Engineer: A phenylalanine on a helix sits amid this site, on an insect or other hexapod's nuclear receptor domain-containing protein.

The target is: MDIPCKVCGDRSSGKHYGIYSCDGCSGFFKRSIHRNRVYTCKAQGELKGRCPIDKTHRNQCRACRLTKCFQSAMNKDGEY

The starting nanobody is: EVQLVESGGGLVQAGGSLRLSCVASGIDIGTHVMAWYRQPPGNERDWVATIFRSMTQEADSVKGRFTVSRDNAKNTLYLQMNSLEPEDTATYYCWDLTGSIWGQGTLVTVSS

Co-folded model of the target and the binder:
């Protein structure tokens, strides 16, 4: 039984940072807040800030991926 | 066009307090993921705090001393900074993660 990652819909490996998430998105969130990475969405027009975040597209815009981590209620203090 | 304008920075003695403001236009901050980052002199930008709806998170280095908040009626994001230390000296940036827009920054200098 596969519970989908709340961020990208990939197969979750359990709860990370308070939500069901895959290792890719949980590792990405960890690196983003601990290494203080700054990302800029490079999409133009109506796509800016709205890049698709799914299993196949999640690496195409790190700014939108991080935004979706926060929107999905990832919380640094919710790690298990 | 979206604009974020930070204010409230300045020179303050160690142990003091400041409240930074970030006035937004062109967006409704109540529906966006908003954050504060800071850039100490000669260093990379560091995450400080994030707010989305009712959820706030602060970096461990400032937790208990800094509080992020907002006033949706004024479309303004705040950072209350208490018990300031010299290592808090940095340019503080407001960041709209959802819209991928930065403010221009406000300098905070904490002296001994």

How do they meet?

Analyst: Binder Val33, Thr50, Gln57 and Leu97 surround that residue, target Phe70, while the framework reaches target Asn36, Val38 and Lys76. Numbering is sequential along each chain, not an antibody scheme. All structures are modelled and all binding effects predicted from them, not measured.

Engineer: Does G99T, in CDR3, strengthen the binder's hold?

Analyst: No, predicted binding stays roughly where it was. Glycine and threonine both just brush target Lys48, so the added side chain finds nothing new. The starting design remains the baseline.

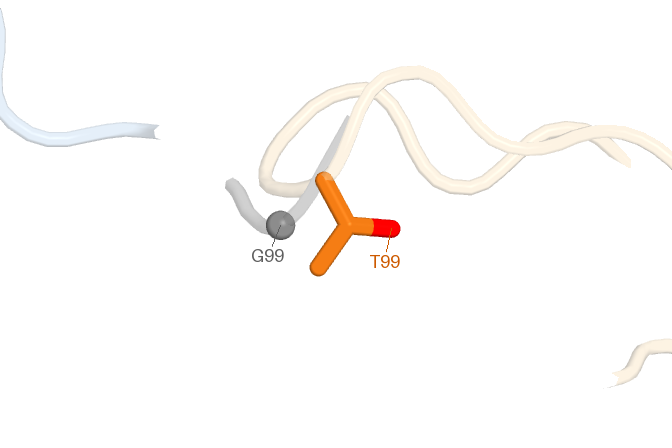
G99T, with the old residue gray and the new orange; target residues, blue in close-ups, are too distant to appear. In every panel, a dashed line is a polar contact in that particular model; the discussion ignores those that don't recur across predictions.

Engineer: True or false: Q57P with L97Y strengthens binding.

Analyst: False; predicted binding weakens. In CDR2, Gln57 lies against target Phe70 and Asn75 and hydrogen-bonds to the backbone of Met74 and Lys76. CDR3's Leu97 rests on target Leu66 and Phe70. Proline cannot supply those bonds, but the variant has no reliable pose, and neither mutation is isolated.

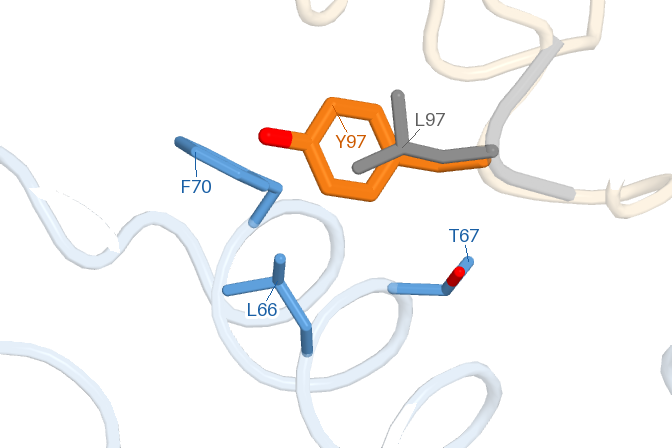
L97Y, overlaid on the earlier pose, with target Leu66, Thr67 and Phe70.

Engineer: With F52L, L97T and T98H, would you call the binder stronger or weaker?

Analyst: Weaker, by prediction. In the baseline, binder Phe52 contacts target Gln71, while binder Thr98 only skims the surface. Polar threonine may suit Leu97's hydrophobic patch poorly, though the variant cannot be placed confidently.

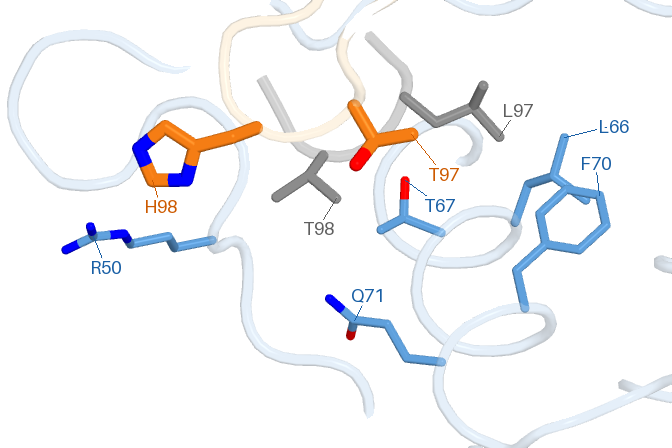
T98H and L97T near target Leu66, Thr67, Phe70 and Gln71.

Engineer: Does Q57N with L97F tighten the hold?

Analyst: No, computed binding is about the same. Asparagine keeps glutamine's contacts, and phenylalanine adds packing against target Thr67. Elsewhere, binder Arg45 and Trp95 slip off target Val38 and Tyr39, so gains and losses may cancel. Neither mutation is kept.

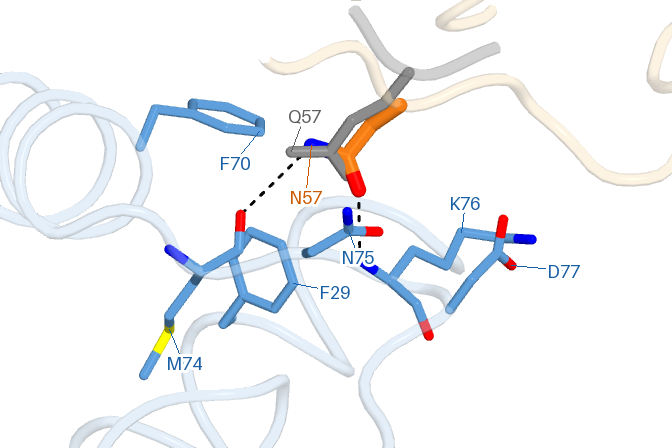
Q57N among target Phe70, Met74, Asn75 and Lys76.

Engineer: True or false: L97V alone strengthens binding.

Analyst: False; binding is predicted to weaken. No dependable pose emerges, but valine is shorter than leucine and plausibly falls short of target Leu66 and Phe70.

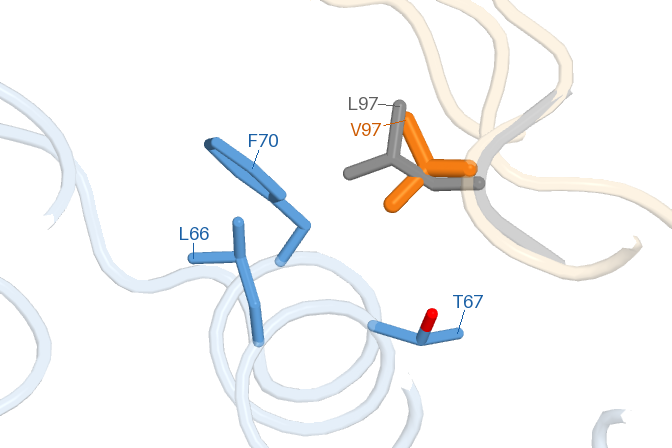
L97V beside target Leu66, Thr67 and Phe70.

Engineer: If V33I were made in CDR1, would the binder be stronger or weaker?

Analyst: Weaker, in the prediction. Val33 nestles against target Thr67, Phe70 and Gln71. Isoleucine's extra carbon may crowd that helix, although the variant's placement is uncertain.

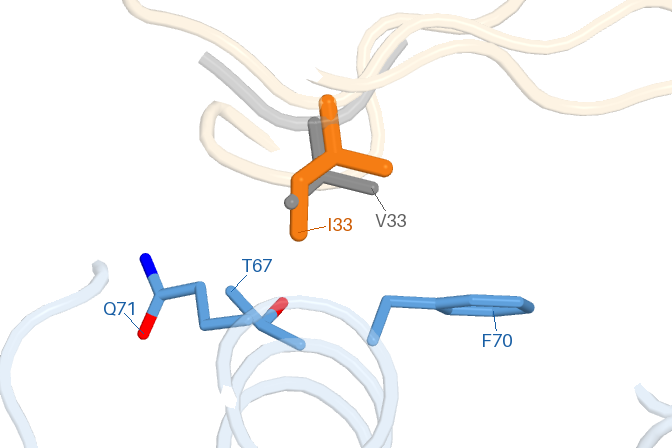
V33I facing target Thr67, Phe70 and Gln71.

Engineer: Does F52V with T98N strengthen the hold?

Analyst: Yes, predicted binding is far stronger, and this becomes the baseline. Val52 still meets target Gln71, and Asn98 remains peripheral. The gains lie nearby: binder Arg53 hydrogen-bonds to target Gln71's backbone, binder Gly99's backbone bonds to target Lys48, and binder Ser100 settles against target Thr40. The loops may be seating better, although binder Arg45 and Trp95 lose packing. Neither mutation can take sole credit.

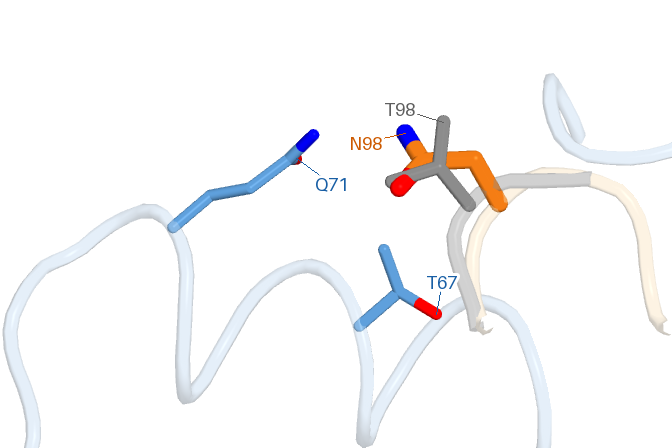
T98N near target Thr67 and Gln71.

Engineer: True or false: V33A with G99S strengthens binding.

Analyst: False; modelled binding gets far weaker. Ala33 only grazes target Phe70 and Gln71, apparently too small to fill valine's space. Ser99 loses the backbone bond to target Lys48, and binder Ser100 leaves target Thr40. New contacts from binder Val52, Trp95 and Asn98 do not compensate.

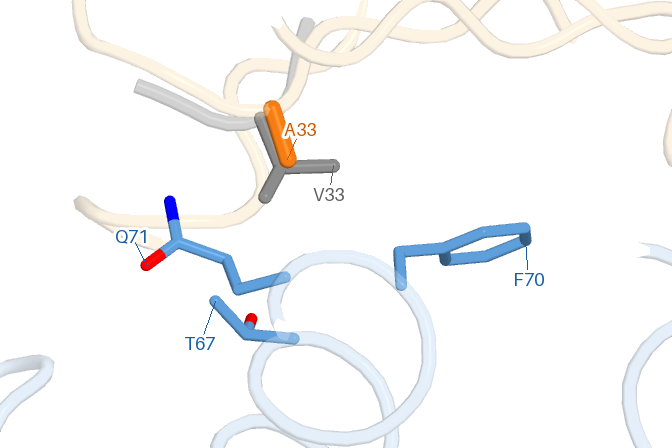
V33A with target Thr67, Phe70 and Gln71.

Engineer: Would V33Y, W95F and L97T make a stronger or weaker binder?

Analyst: Far weaker, as predicted, with no trustworthy pose. Binder Trp95 has only glancing contacts in the baseline, whereas Val33 and Leu97 press against target Thr67 and Phe70. Crowding at 33 and lost hydrophobic contact at 97 are plausible, but this trial cannot separate the mutations.

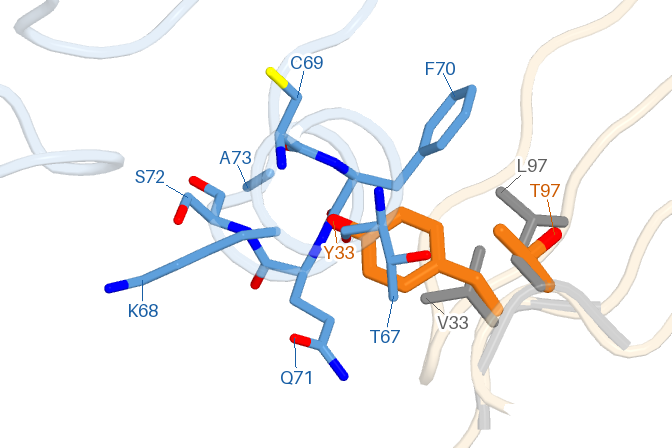
V33Y and L97T, overlaid on the earlier pose, with target Thr67, Phe70 and Gln71.

Engineer: Does L97I with N98Y improve the grip?

Analyst: No, expected binding falls sharply. Isoleucine branches nearer the backbone than leucine and may fit target Leu66, Thr67 and Phe70 badly, while tyrosine adds bulk where Asn98 hardly meets the target. Without a settled pose, the cause stays open.

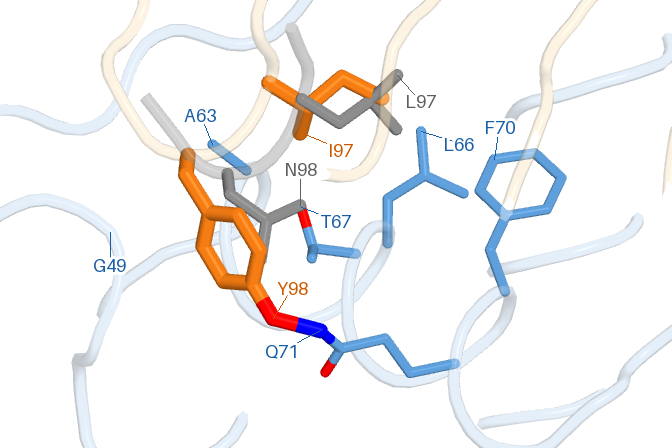
N98Y and L97I near target Gly49, Leu66, Thr67 and Phe70.

Engineer: True or false: T50V with M55V, both in CDR2, strengthens binding.

Analyst: False; predicted binding is much weaker. Val50 keeps threonine's contact with target Phe70, but Val55 loses methionine's reach to target Ala73 and Asn75. Binder Gln57 also stops packing against Phe70. Length at 55 may matter, though T50V could contribute.

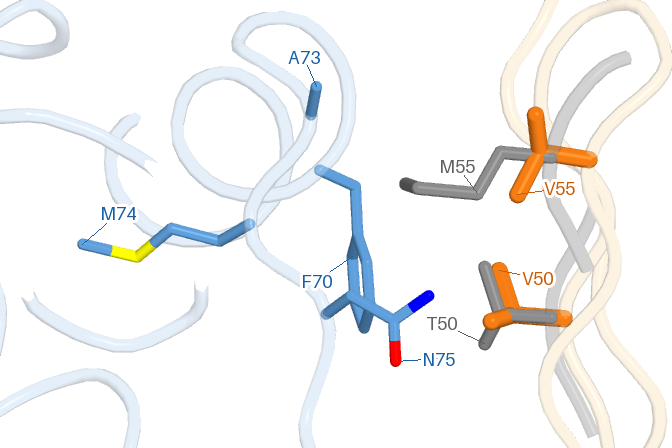
M55V and T50V with target Phe70, Ala73, Met74 and Asn75.

Engineer: If L97F were made alone, would you call the result stronger or weaker?

Analyst: Stronger, by prediction, and it becomes the baseline. Phe97 touches target Leu66, Thr67 and Phe70 and keeps the backbone bond to Thr67, just as leucine does. Unchanged partners don't explain the gain; perhaps the ring covers this hydrophobic patch more fully.

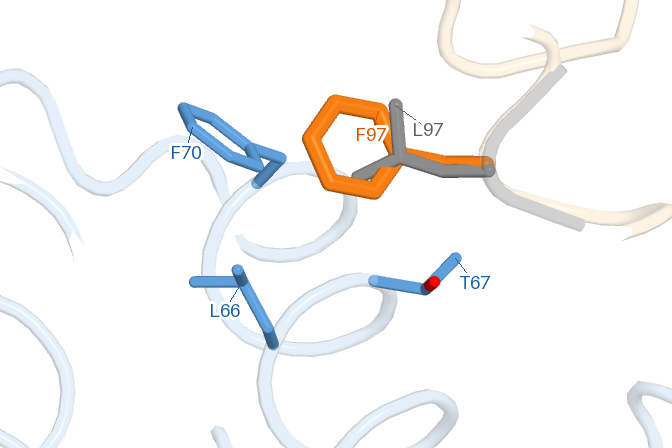
L97F against target Leu66, Thr67 and Phe70.

Engineer: Do Q57Y, E58Y and N98G strengthen the hold?

Analyst: No, computed binding gets far weaker, and the pose is unresolved. In the baseline, binder Gln57's side chain and Glu58's backbone both hydrogen-bond to the target loop carrying Lys76. Adjacent tyrosines might disrupt that pairing, and glycine might loosen CDR3.

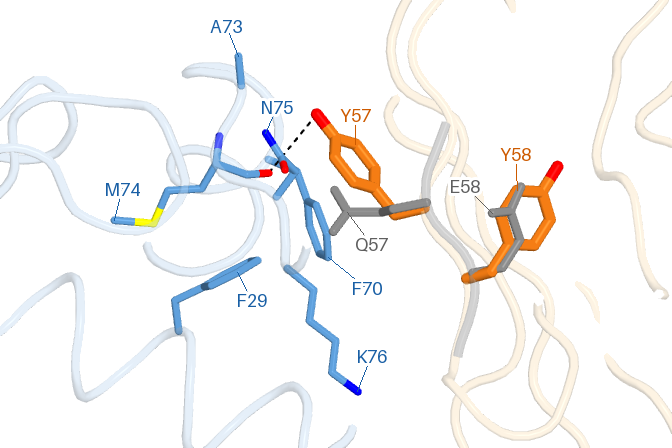
Q57Y and E58Y near target Phe70, Met74, Asn75 and Lys76.

Engineer: True or false: F97W strengthens binding.

Analyst: False; predicted binding drops steeply. Tryptophan retains target Leu66 and Phe70 and reaches Val38 and Tyr39, but gives up both the packing and the backbone bond with target Thr67. The larger ring seems to displace the loop, so touching more residues need not help.

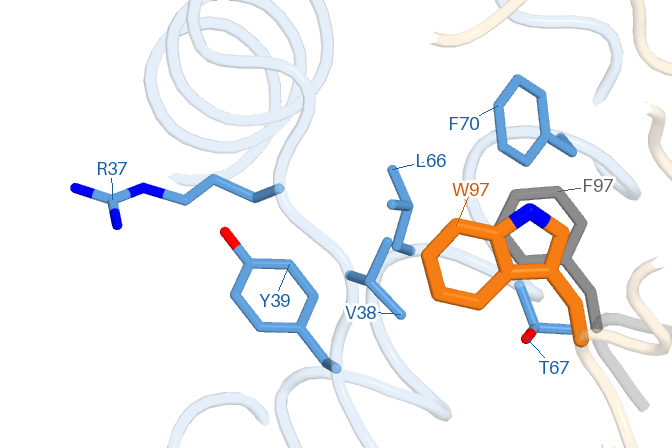
F97W among target Val38, Tyr39, Leu66, Thr67 and Phe70.

Engineer: With M55Q, Q57N and N98G, is the binder stronger or weaker?

Analyst: Far weaker, in the prediction. Gln55 gains a bond to target Ala73's backbone but leaves Asn75, and Asn57 preserves glutamine's contacts. Beside the new glycine, binder Gly99 and Ser100 lose their bond to target Lys48 and packing with Thr40, respectively. A more flexible CDR3 is one possible cause.

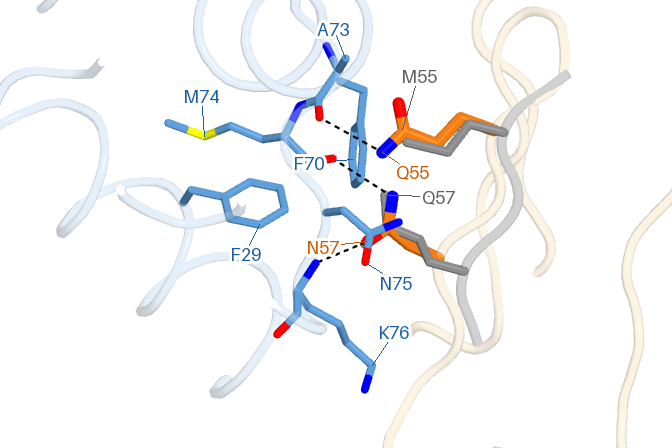
Q57N and M55Q with target Phe70, Ala73, Asn75 and Lys76.

Engineer: Do V52F, T56F and G99A strengthen the hold?

Analyst: Yes, predicted binding strengthens, and all three enter the baseline. Restored Phe52 leans on target Gln71, which Val52 by now only brushes. Ala99 keeps the backbone bond to target Lys48, while Phe56 has no stable partner, and binder Arg53 loses its bond to Gln71. Fuller packing or a stiffer CDR3 could be responsible, but no mutation is isolated.

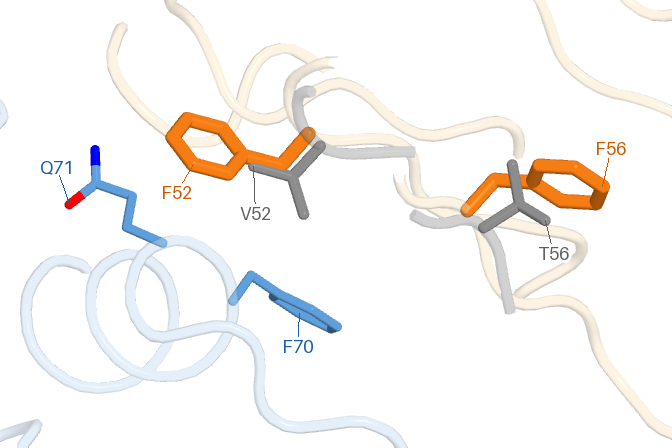
V52F and T56F near target Phe70 and Gln71.

Engineer: True or false: V33I strengthens binding on this baseline.

Analyst: False; modelled binding is far weaker, again without a reliable pose. Given the alanine and tyrosine trials too, the space against target Thr67, Phe70 and Gln71 appears sized for valine.

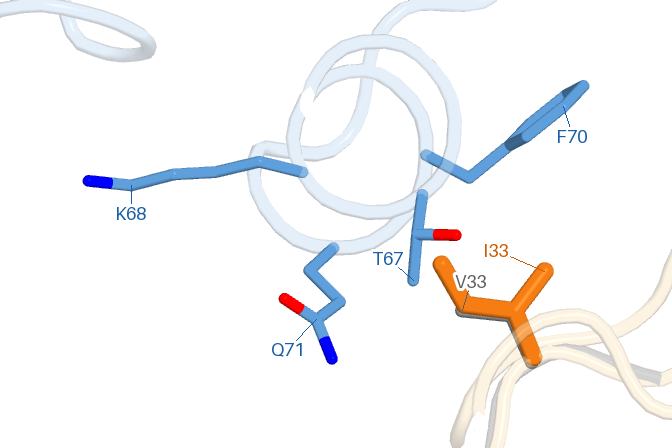
V33I, overlaid on the earlier pose, with target Thr67, Lys68, Phe70 and Gln71.

Engineer: Which design comes out best overall?

Analyst: The one carrying T56F, L97F, T98N and G99A, predicted to bind far better than the start, with a confidently modelled interface.

Its sequence is: EVQLVESGGGLVQAGGSLRLSCVASGIDIGTHVMAWYRQPPGNERDWVATIFRSMFQEADSVKGRFTVSRDNAKNTLYLQMNSLEPEDTATYYCWDFNASIWGQGTLVTVSS

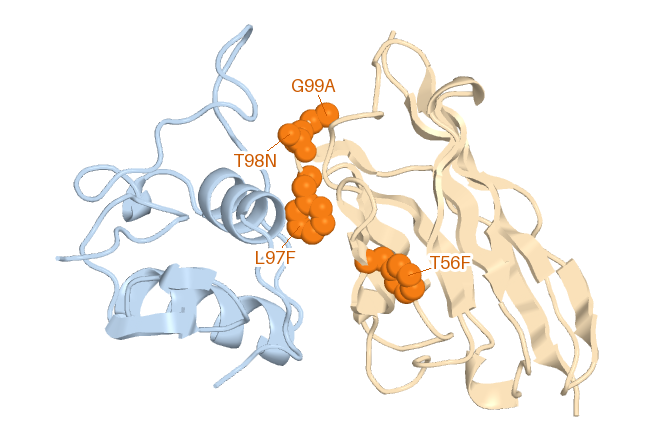
The final complex, with the target pale blue, the binder pale orange and side chains differing from the start as orange spheres.

Engineer: What does this target want from a binder?

Analyst: The predictions favor closely fitted hydrophobic side chains around target Phe70: valine at binder position 33 and phenylalanine at 97, supported by binder Thr50 and Phe52. They favor keeping the long Met55 against target Ala73, and an amide at 57 to bond with the backbone of target Met74 and Lys76. In CDR3, the preferred designs pair Asn98 with glycine or alanine at 99, whose backbone bonds to target Lys48.

The framework, never mutated here, supplies Tyr37 and Trp102 against target Val38, Trp47 against target Ile33, and salt bridges from Asp60 and Lys63 to target Lys76 and Asp77.

The predictions argue against isoleucine at 33 and valine or tryptophan at 97. Alanine or tyrosine at 33, proline or tyrosine at 57, threonine, isoleucine or tyrosine at 97, and glycine at 98 also look unfavorable, though each appears only alongside other mutations.